Nanobody variants against a putative C-type lectin from Clostridium

Target, the putative Clostridium C-type lectin: MDEILRVAKKIKELEECGEIRLVYRDDIGANAFVMSNLDKYVIVVNSSLSYEQQIKEIWHEAKHICSHLNTDYSLKEAEDEANSFADKAINFVRSHNYEF

Starting nanobody, numbered sequentially along its chain: QVQLQESGGGLVQPGSSLRLSCAASGFTFSKSNMHWVRQAPGKGPEWVSIIRAEGGITNYATSVKGRFSISRDNPSKTLYLQMNSLRPEDSAVYYCARERPGILSTLSGSGFDYRGQGTQVTVSS

Predicted complex (target, then binder):
Amino acid sequence: MDEILRVAKKIKELEECGEIRLVYRDDIGANAFVMSNLDKYVIVVNSSLSYEQQIKEIWHEAKHICSHLNTDYSLKEAEDEANSFADKAINFVRSHNYEF
Amino acid sequence: QVQLQESGGGLVQPGSSLRLSCAASGFTFSKSNMHWVRQAPGKGPEWVSIIRAEGGITNYATSVKGRFSISRDNPSKTLYLQMNSLRPEDSAVYYCARERPGILSTLSGSGFDYRGQGTQVTVSS
């Protein structure tokens, strides 16, 4: 929970400053990835994934932005942590997403 | 003031088609991801479909994929759901809903911040 809120807050701050955007493409050969330049970011998501999987991938890439880019994490450590984080985040979203 | 108003529901026979409309006002419709959600009596809400602002990208619940088609007309601020090959299990109140803005917008509860009053679809033999 605390890590989910931290990541969401950081992403919202980047969004409000115009330093991150989200793009959907169906021809990227991956589930998602992030591009970064000088602390500006683009999350690219494969638009062919199911809606729930797209949401999960966005959380996965958001974790990389907040925790892994410009750090000493190995690729495996970063991916394992991002996958674990995304699993927790999607379970939280699933429990809250469709109520009005 | 954000407003969403659904219309086009009715009583139809299995195999029939209906087209739902959702009139939007009070926000920049063309920049919002829009959804259809339905709720049958005694059941929780069921997500049906999304159409994204970017590229008009769509996605569907597996229960409706191939039968339903979501579309939007940004100049008229109208969201549509074309429902073909209707089945009794499609009977529900259908709501259009605006996705809460933000890349990770779902943390404050529902991923939707506004919906309409709904339109009733009843499919019976």
């Amino acid at each position: 929970m605390d890590e989910i809120l931290r990541v969401a807050k950081k992403i919202k701050e980047l969004e409000e400053c115009g330093e991150i955007r989200l793009v959907y493409r169906d021809d990227i050969g991956a589930n998602a990835f992030v591009m970064s330049n000088l602390d500006k970011y683009v999350i690219v998501v494969n638009s062919s994934l199911s809606y729930e999987q797209q949401i999960k991938e966005i959380w996965h890439e958001a974790k990389h932005i907040c925790s892994h880019l410009n750090t000493d994490y190995s690729l495996k450590e970063a991916e394992d942590e991002a996958n674990s984080f995304a699993d927790k985040a999607i379970n939280f979203v699933r429990s809250h997403n469709y109520e009005f | 003031q954000v407003q969403l108003q659904e219309s086009g529901g009715g009583l139809v026979q299995p195999g029939s088609s209906l087209r739902l409309s959702c009139a939007a006002s009070g926000f920049t419709f063309s920049k919002s991801n829009m959804h259809w959600v339905r709720q049958a009596p005694g059941k929780g809400p069921e997500w049906v479909s999304i159409i994204r602002a970017e590229g008009g990208i769509t996605n569907y619940a597996t229960s409706v994929k191939g039968r339903f088609s979501i579309s939007r007309d940004n100049p008229s601020k109208t969201l549509y759901l074309q429902m073909n090959s209707l089945r009794p299990e499609d009977s529900a109140v259908y709501y259009c809903a605006r996705e809460r803005p933000g890349i990770l917008s779902t943390l404050s509860g529902s991923g939707f911040d506004y919906r309409g009053q709904g339109t009733q679809v009843t499919v019976s033999s």

All structures and binding effects here came from computation, not measurement.

1. The first step paired T106A and S110Y in the binder's CDR3. T106 had rested on target V93, and S110 had hydrogen-bonded to the backbone of target E99. With both substitutions made, the binder was predicted to bind better, and they were carried forward. The pose shifted: A106 grazed target L22, Y24, I55 and I58, while Y110 lay against target V93 and Y98. The ring may have buried more nonpolar surface, though neither substitution was tested alone.

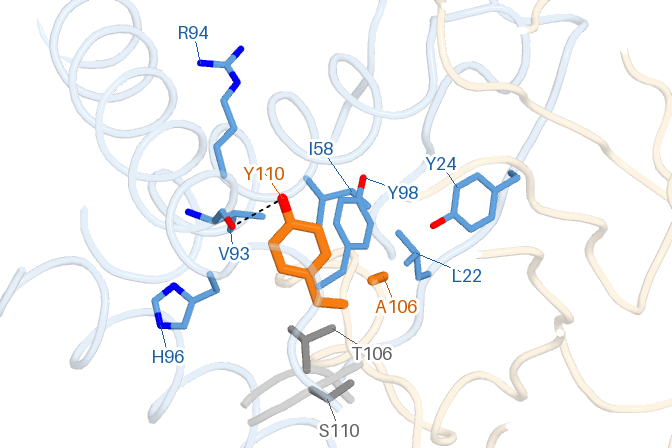
T106A and S110Y, with the old binder laid onto the new pose, old side chains gray, new ones orange, and target residues including L22, I58, V93 and Y98 blue. These views use one predicted model apiece and draw its polar contacts as dashes; some don't hold up in repeat predictions, and the text doesn't count them.

2. A106G removed the CDR3 methyl group that grazed target L22, Y24, I55 and I58. Versus the best design so far, it was predicted to bind worse. Glycine only brushed target A8, and binder L107 lost its packing on target I58 and its backbone hydrogen bond to target W59. Alanine probably kept the loop better ordered.

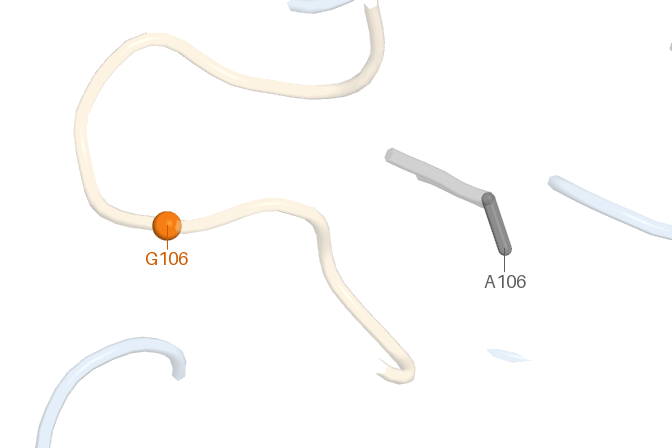
A106G, with the old binder laid onto the new pose.

3. A106T and Y110N replaced the CDR3 alanine near target L22 and I58 and the tyrosine on target V93 and Y98. For this variant, the modeled interface bound worse. The pose moved, with the T106 backbone hydrogen-bonding to target N97 and N110 to the backbone of target E99. These polar contacts apparently did not make up for the lost packing.

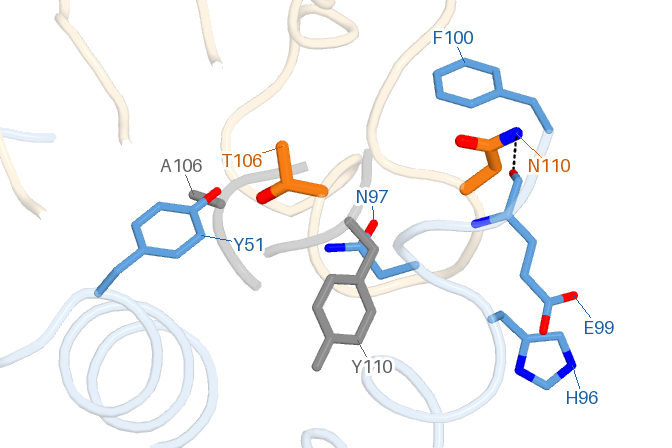
A106T and Y110N near target Y51, N97 and E99, with the old binder laid onto the new pose.

4. Y110I changed only the CDR3 tyrosine lying against target V93 and Y98. In terms of predicted binding, it was a large setback. Isoleucine kept the contact with target Y98 but not V93, suggesting that hydrophobicity alone could not replace the long aromatic side chain.

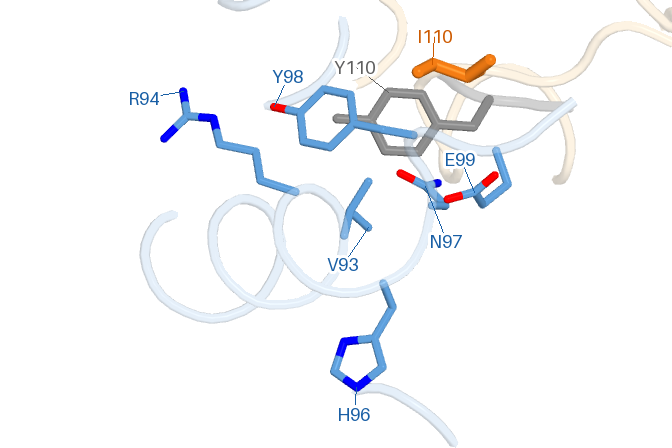
Y110I beside target V93, N97 and Y98.

5. I103Y and L107Y put two rings into CDR3. I103 had packed among target I11, E15, I20 and L22, and L107 against target I11, I58 and W59. Modeling suggested that the binder lost much of its affinity. No reliable pose emerged, so crowding at either site remained a guess.

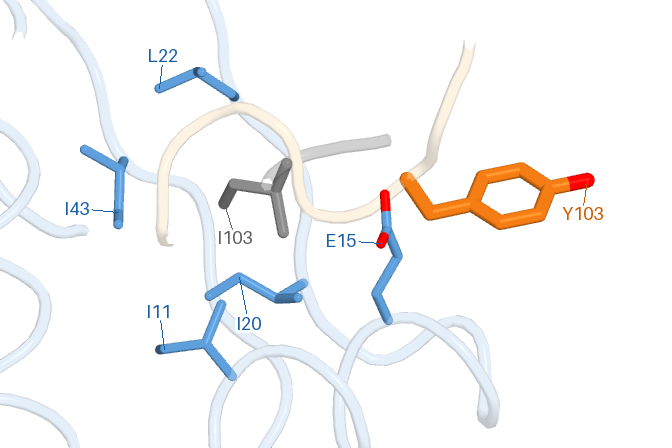
I103Y among target I11, E15, I20 and L22, with the variant laid onto the earlier design's pose.

6. A106P and Y110N altered the CDR3 residues that skimmed target L22 and I58 and leaned on target V93 and Y98, respectively. With this pair in place, the binder was expected to bind worse. P106 met target V93, but N110 made only faint contacts, and binder L107 lost its hydrogen bond to target W59. Either the missing ring or proline's constrained backbone could have been responsible.

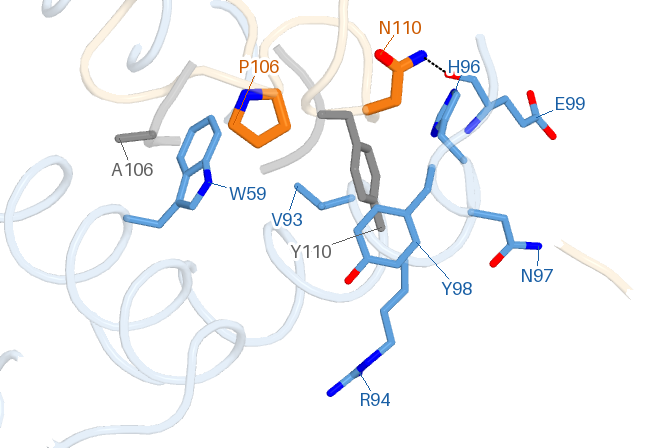
A106P and Y110N with target W59, V93, H96 and Y98.

7. L107M exchanged the CDR3 leucine that packed against target I11, I58 and W59. Versus the best design so far, it was computed to bind better and was kept. Methionine held the same partners and the backbone hydrogen bond to target W59, while binder Y110 moved from target Y98 to N97. The contacts did not explain the gain, though a flexible, unbranched chain may have fitted this hydrophobic site more comfortably.

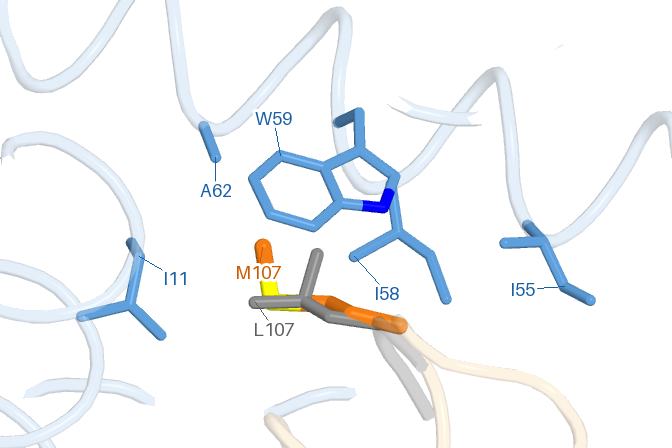
L107M among target I11, I58 and W59.

8. R52V in CDR2 came with F112W in CDR3. R52 had both packed against and hydrogen-bonded to target Y24, and F112 had touched target F100. For this variant, predicted binding was far worse. The binder could not be placed with confidence. Valine cannot supply arginine's side-chain hydrogen bond, and tryptophan may have been too large, but their effects were not separated.

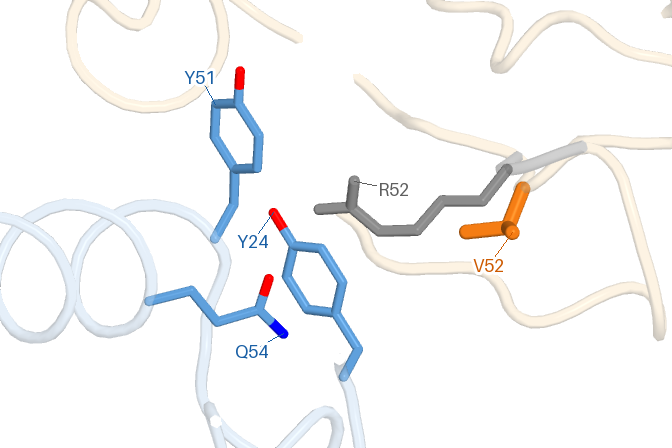
R52V near target Y24, Y51 and Q54.

9. G102L and Y110P replaced a CDR3 glycine that brushed target E15 and the tyrosine resting on target N97. In terms of computed binding, this was a long way backward. The pose was uncertain. Both substitutions restrict the backbone and might have distorted the loop, besides costing it an aromatic ring.

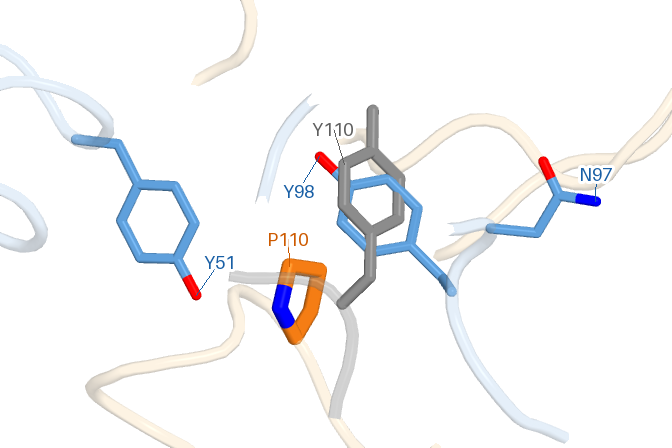
Y110P near target Y51, N97 and Y98.

10. M107I and G109L were combined in CDR3. M107 had contacted target I11, I58 and W59, and the G109 backbone had hydrogen-bonded to target Y51. Modeling suggested that the binder lost affinity. L109 reached target E52, I55, V93 and R94 but gave up that hydrogen bond, and I107 no longer met target I11. The added packing seemingly did not cover the losses.

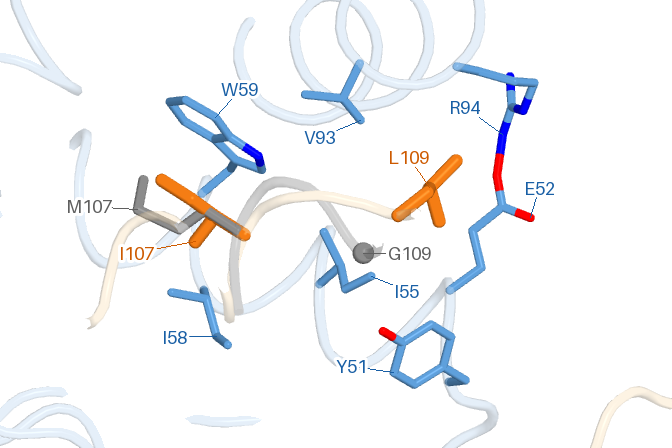
M107I and G109L with target Y51, I55, I58, W59 and V93.

11. I57F enlarged a CDR2 residue that sat against target S47. With this substitution made, the binder was predicted to bind worse. Phenylalanine kept that contact and added target Q54, so the contacts offered no clear explanation.

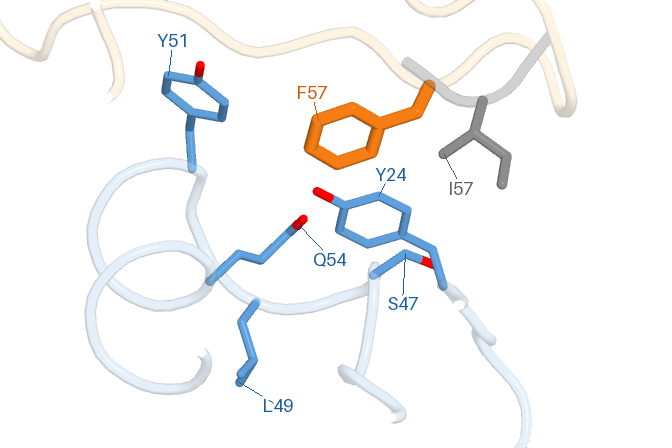
I57F beside target Y24, S47 and Q54.

12. S108L and G111N changed two CDR3 positions. S108 had grazed target V93 and N97, and G111 had no consistent partner. Versus the best design so far, the pair was predicted to bind better and was carried forward. L108 only skimmed target F92 and V93, and N111 still lacked a steady contact. However, the backbones of binder framework residues P45 and W47 gained hydrogen bonds to target Y98, and binder Y110 took over from G109 in bonding to target Y51. The benefit was probably indirect, through loop shape, and could not be assigned to either substitution.

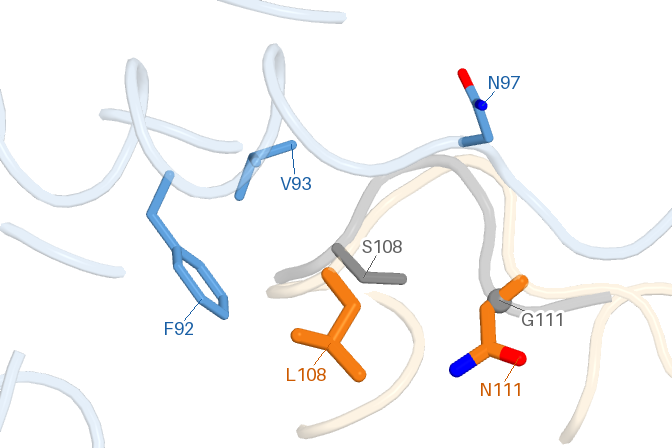
S108L and G111N near target F92, V93 and N97.

13. N59L in CDR2 accompanied M107I in CDR3. N59 had hydrogen-bonded to the target backbone at L49 and Y51, and M107 had lain against target I11, I58 and W59. For this variant, the interface was modeled to bind worse. I107 kept those partners, but L59 merely packed against target Y51, and binder R52 lost its hydrogen bond to target Y24. The missing polar contacts were a plausible cause, although isoleucine's shape may also have mattered.

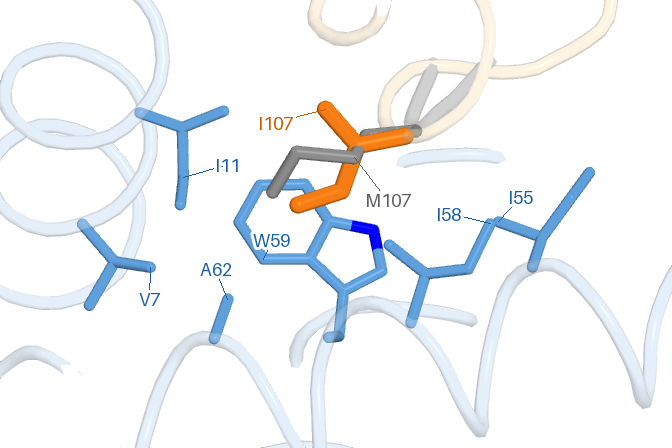
M107I among target I11, I58 and W59.

14. M107W placed a bulky ring where the CDR3 methionine met target I11, I58 and W59. In terms of predicted binding, it fell far behind the best design so far. Tryptophan kept those contacts and added target V7 and A62, so lost contacts were not the explanation. It may have strained the fit against the target helices.

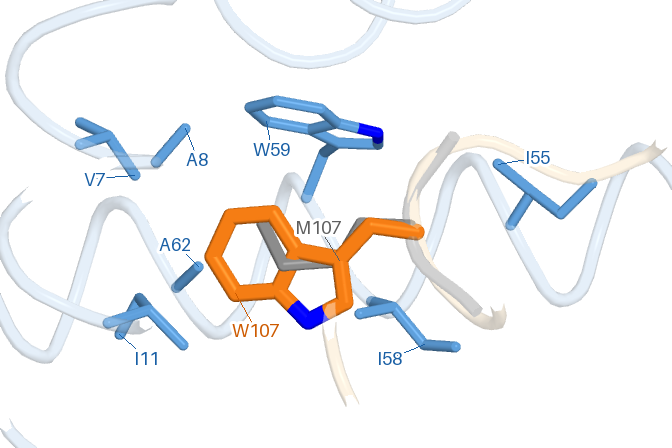
M107W among target V7, I11, I58, W59 and A62.

15. H35I in CDR1 was paired with I103K in CDR3. H35 had touched target Y51, and I103 had nestled among target I11, E15, I20, R21 and L22. Modeling suggested a large loss of affinity. There was no dependable pose to interpret, but burying lysine's charge among hydrophobic residues could have been costly, even with target E15 nearby. H35I may have contributed too.

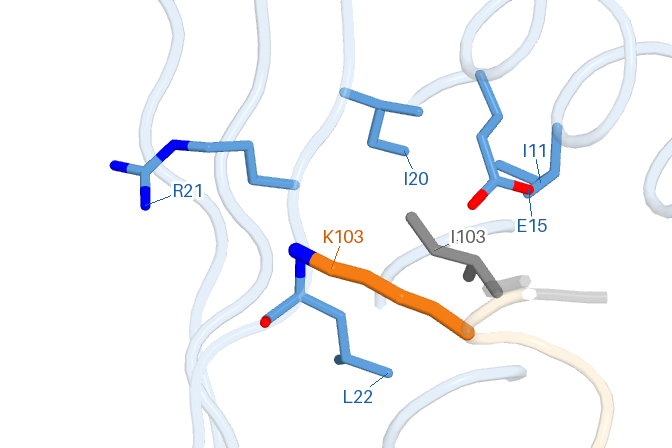
I103K among target I11, E15, I20 and L22, with the variant laid onto the earlier design's pose.

16. F112P removed the CDR3 ring that lay against target Y98 and F100. With proline there, the binder was expected to bind worse. P112 made no lasting contact, and binder P45 and W47 lost their hydrogen bonds to target Y98. Phenylalanine likely helped hold the target's aromatic tail against the framework.

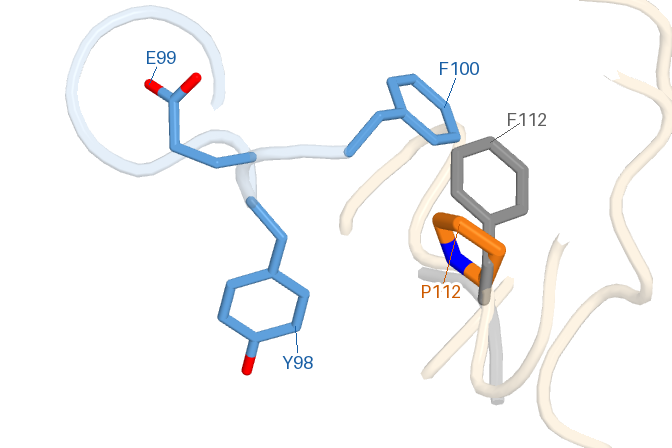
F112P beside target Y98, E99 and F100.

17. I50D introduced a charge where CDR2 packed against target Y51. Versus the best design so far, it was computed to bind far worse. Aspartate hardly reached the ring, and binder R52, N59 and Y110 lost hydrogen bonds to target Q54, L49 and E52, respectively. Nonpolar support for target Y51 probably steadied the surrounding polar contacts.

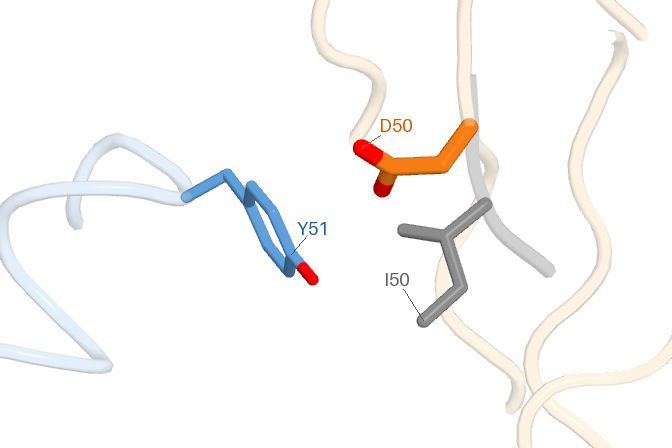
I50D beside target Y51.

18. N59D in CDR2 was combined with G102Y in CDR3. N59 had bonded to the backbone of target L49 and Y51, and G102 had lightly touched target E15. For this variant, the predicted interface bound far worse. Y102 packed against target E15, while D59 kept only the hydrogen bond to target Y51. Aspartate lacks asparagine's donor group, which may have mattered, as may the added bulk in CDR3.

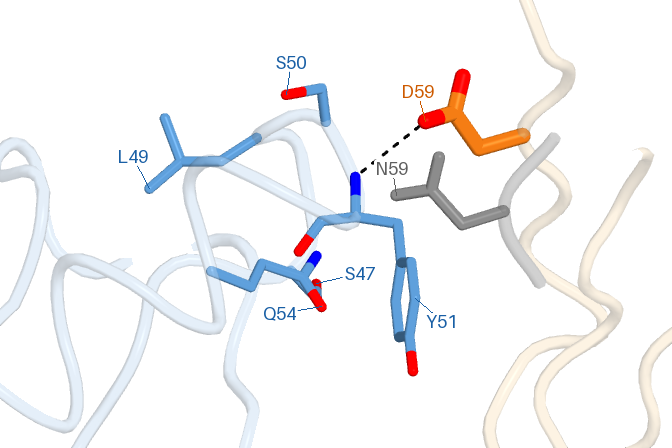
N59D near target L49, S50 and Y51.

19. A106V and G109Q enlarged two small CDR3 residues. A106 had grazed target L22, Y24, I55 and I58, and G109 had brushed target Y51 and I55. In terms of modeled binding, the pair was a large setback. V106 pressed on target L22 and Q109 on target I55 and V93, but backbone hydrogen bonds from binder P45 and W47 to target Y98, and from binder Y110 to target Y51, disappeared. Extra volume may have unseated the loop.

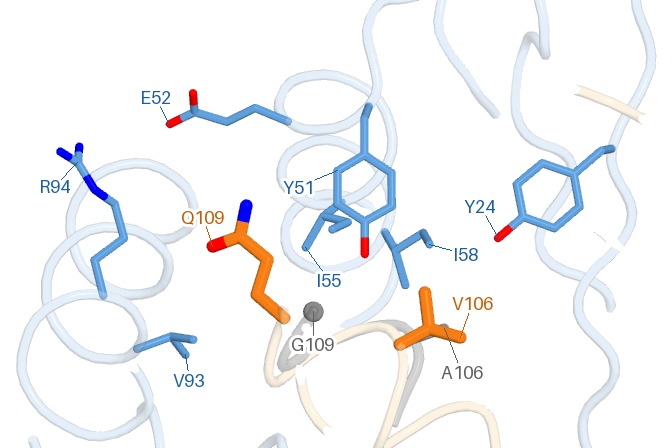
A106V and G109Q with target Y24, Y51, I55 and V93.

The best design overall came from step 12 and carried T106A, L107M, S108L, S110Y and G111N. It was predicted to bind far better than the start, with a confidently modeled interface.

Final nanobody: QVQLQESGGGLVQPGSSLRLSCAASGFTFSKSNMHWVRQAPGKGPEWVSIIRAEGGITNYATSVKGRFSISRDNPSKTLYLQMNSLRPEDSAVYYCARERPGILSAMLGYNFDYRGQGTQVTVSS

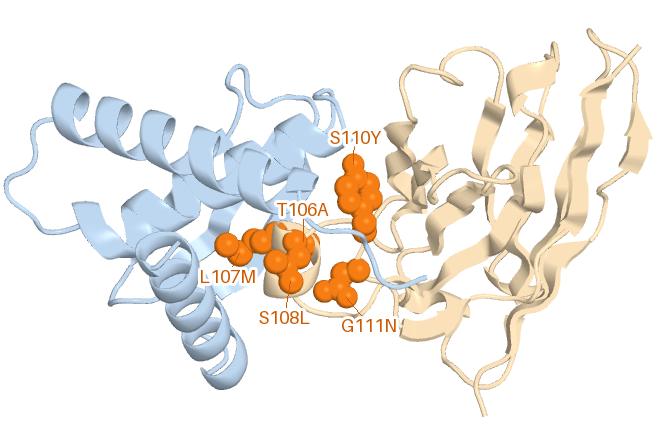
The whole final complex, with the target pale blue, the binder pale orange, and side chains that differ from the start as orange spheres.

The predictions favored a binder covering three target regions. At the hydrophobic surface around target I11, L22, I58 and W59, they favored medium-sized nonpolar CDR3 side chains: isoleucine at 103 and methionine at 107, which outranked both leucine and tryptophan. Around target Y51, the preferred design packed with binder H35, W47, I50 and Y110, flanked by hydrogen-bond donors R52 and N59, with isoleucine preferred to phenylalanine at 57. At target Y98 and F100, it used the aromatic binder residue F112 and framework residues including V37 and P45.

Within CDR3, the models also preferred alanine at 106 and the L108 and N111 pair, although these made little direct contact. They disfavored aspartate at binder position 50, glycine at 106, tryptophan at 107, and loss of the rings at 110 or 112. Paired substitutions argued more tentatively against bulk at 102, 106 or 109, a charge or ring at 103, and removal of the donors at 52 or 59. Touching more of the target was not enough to improve predicted binding.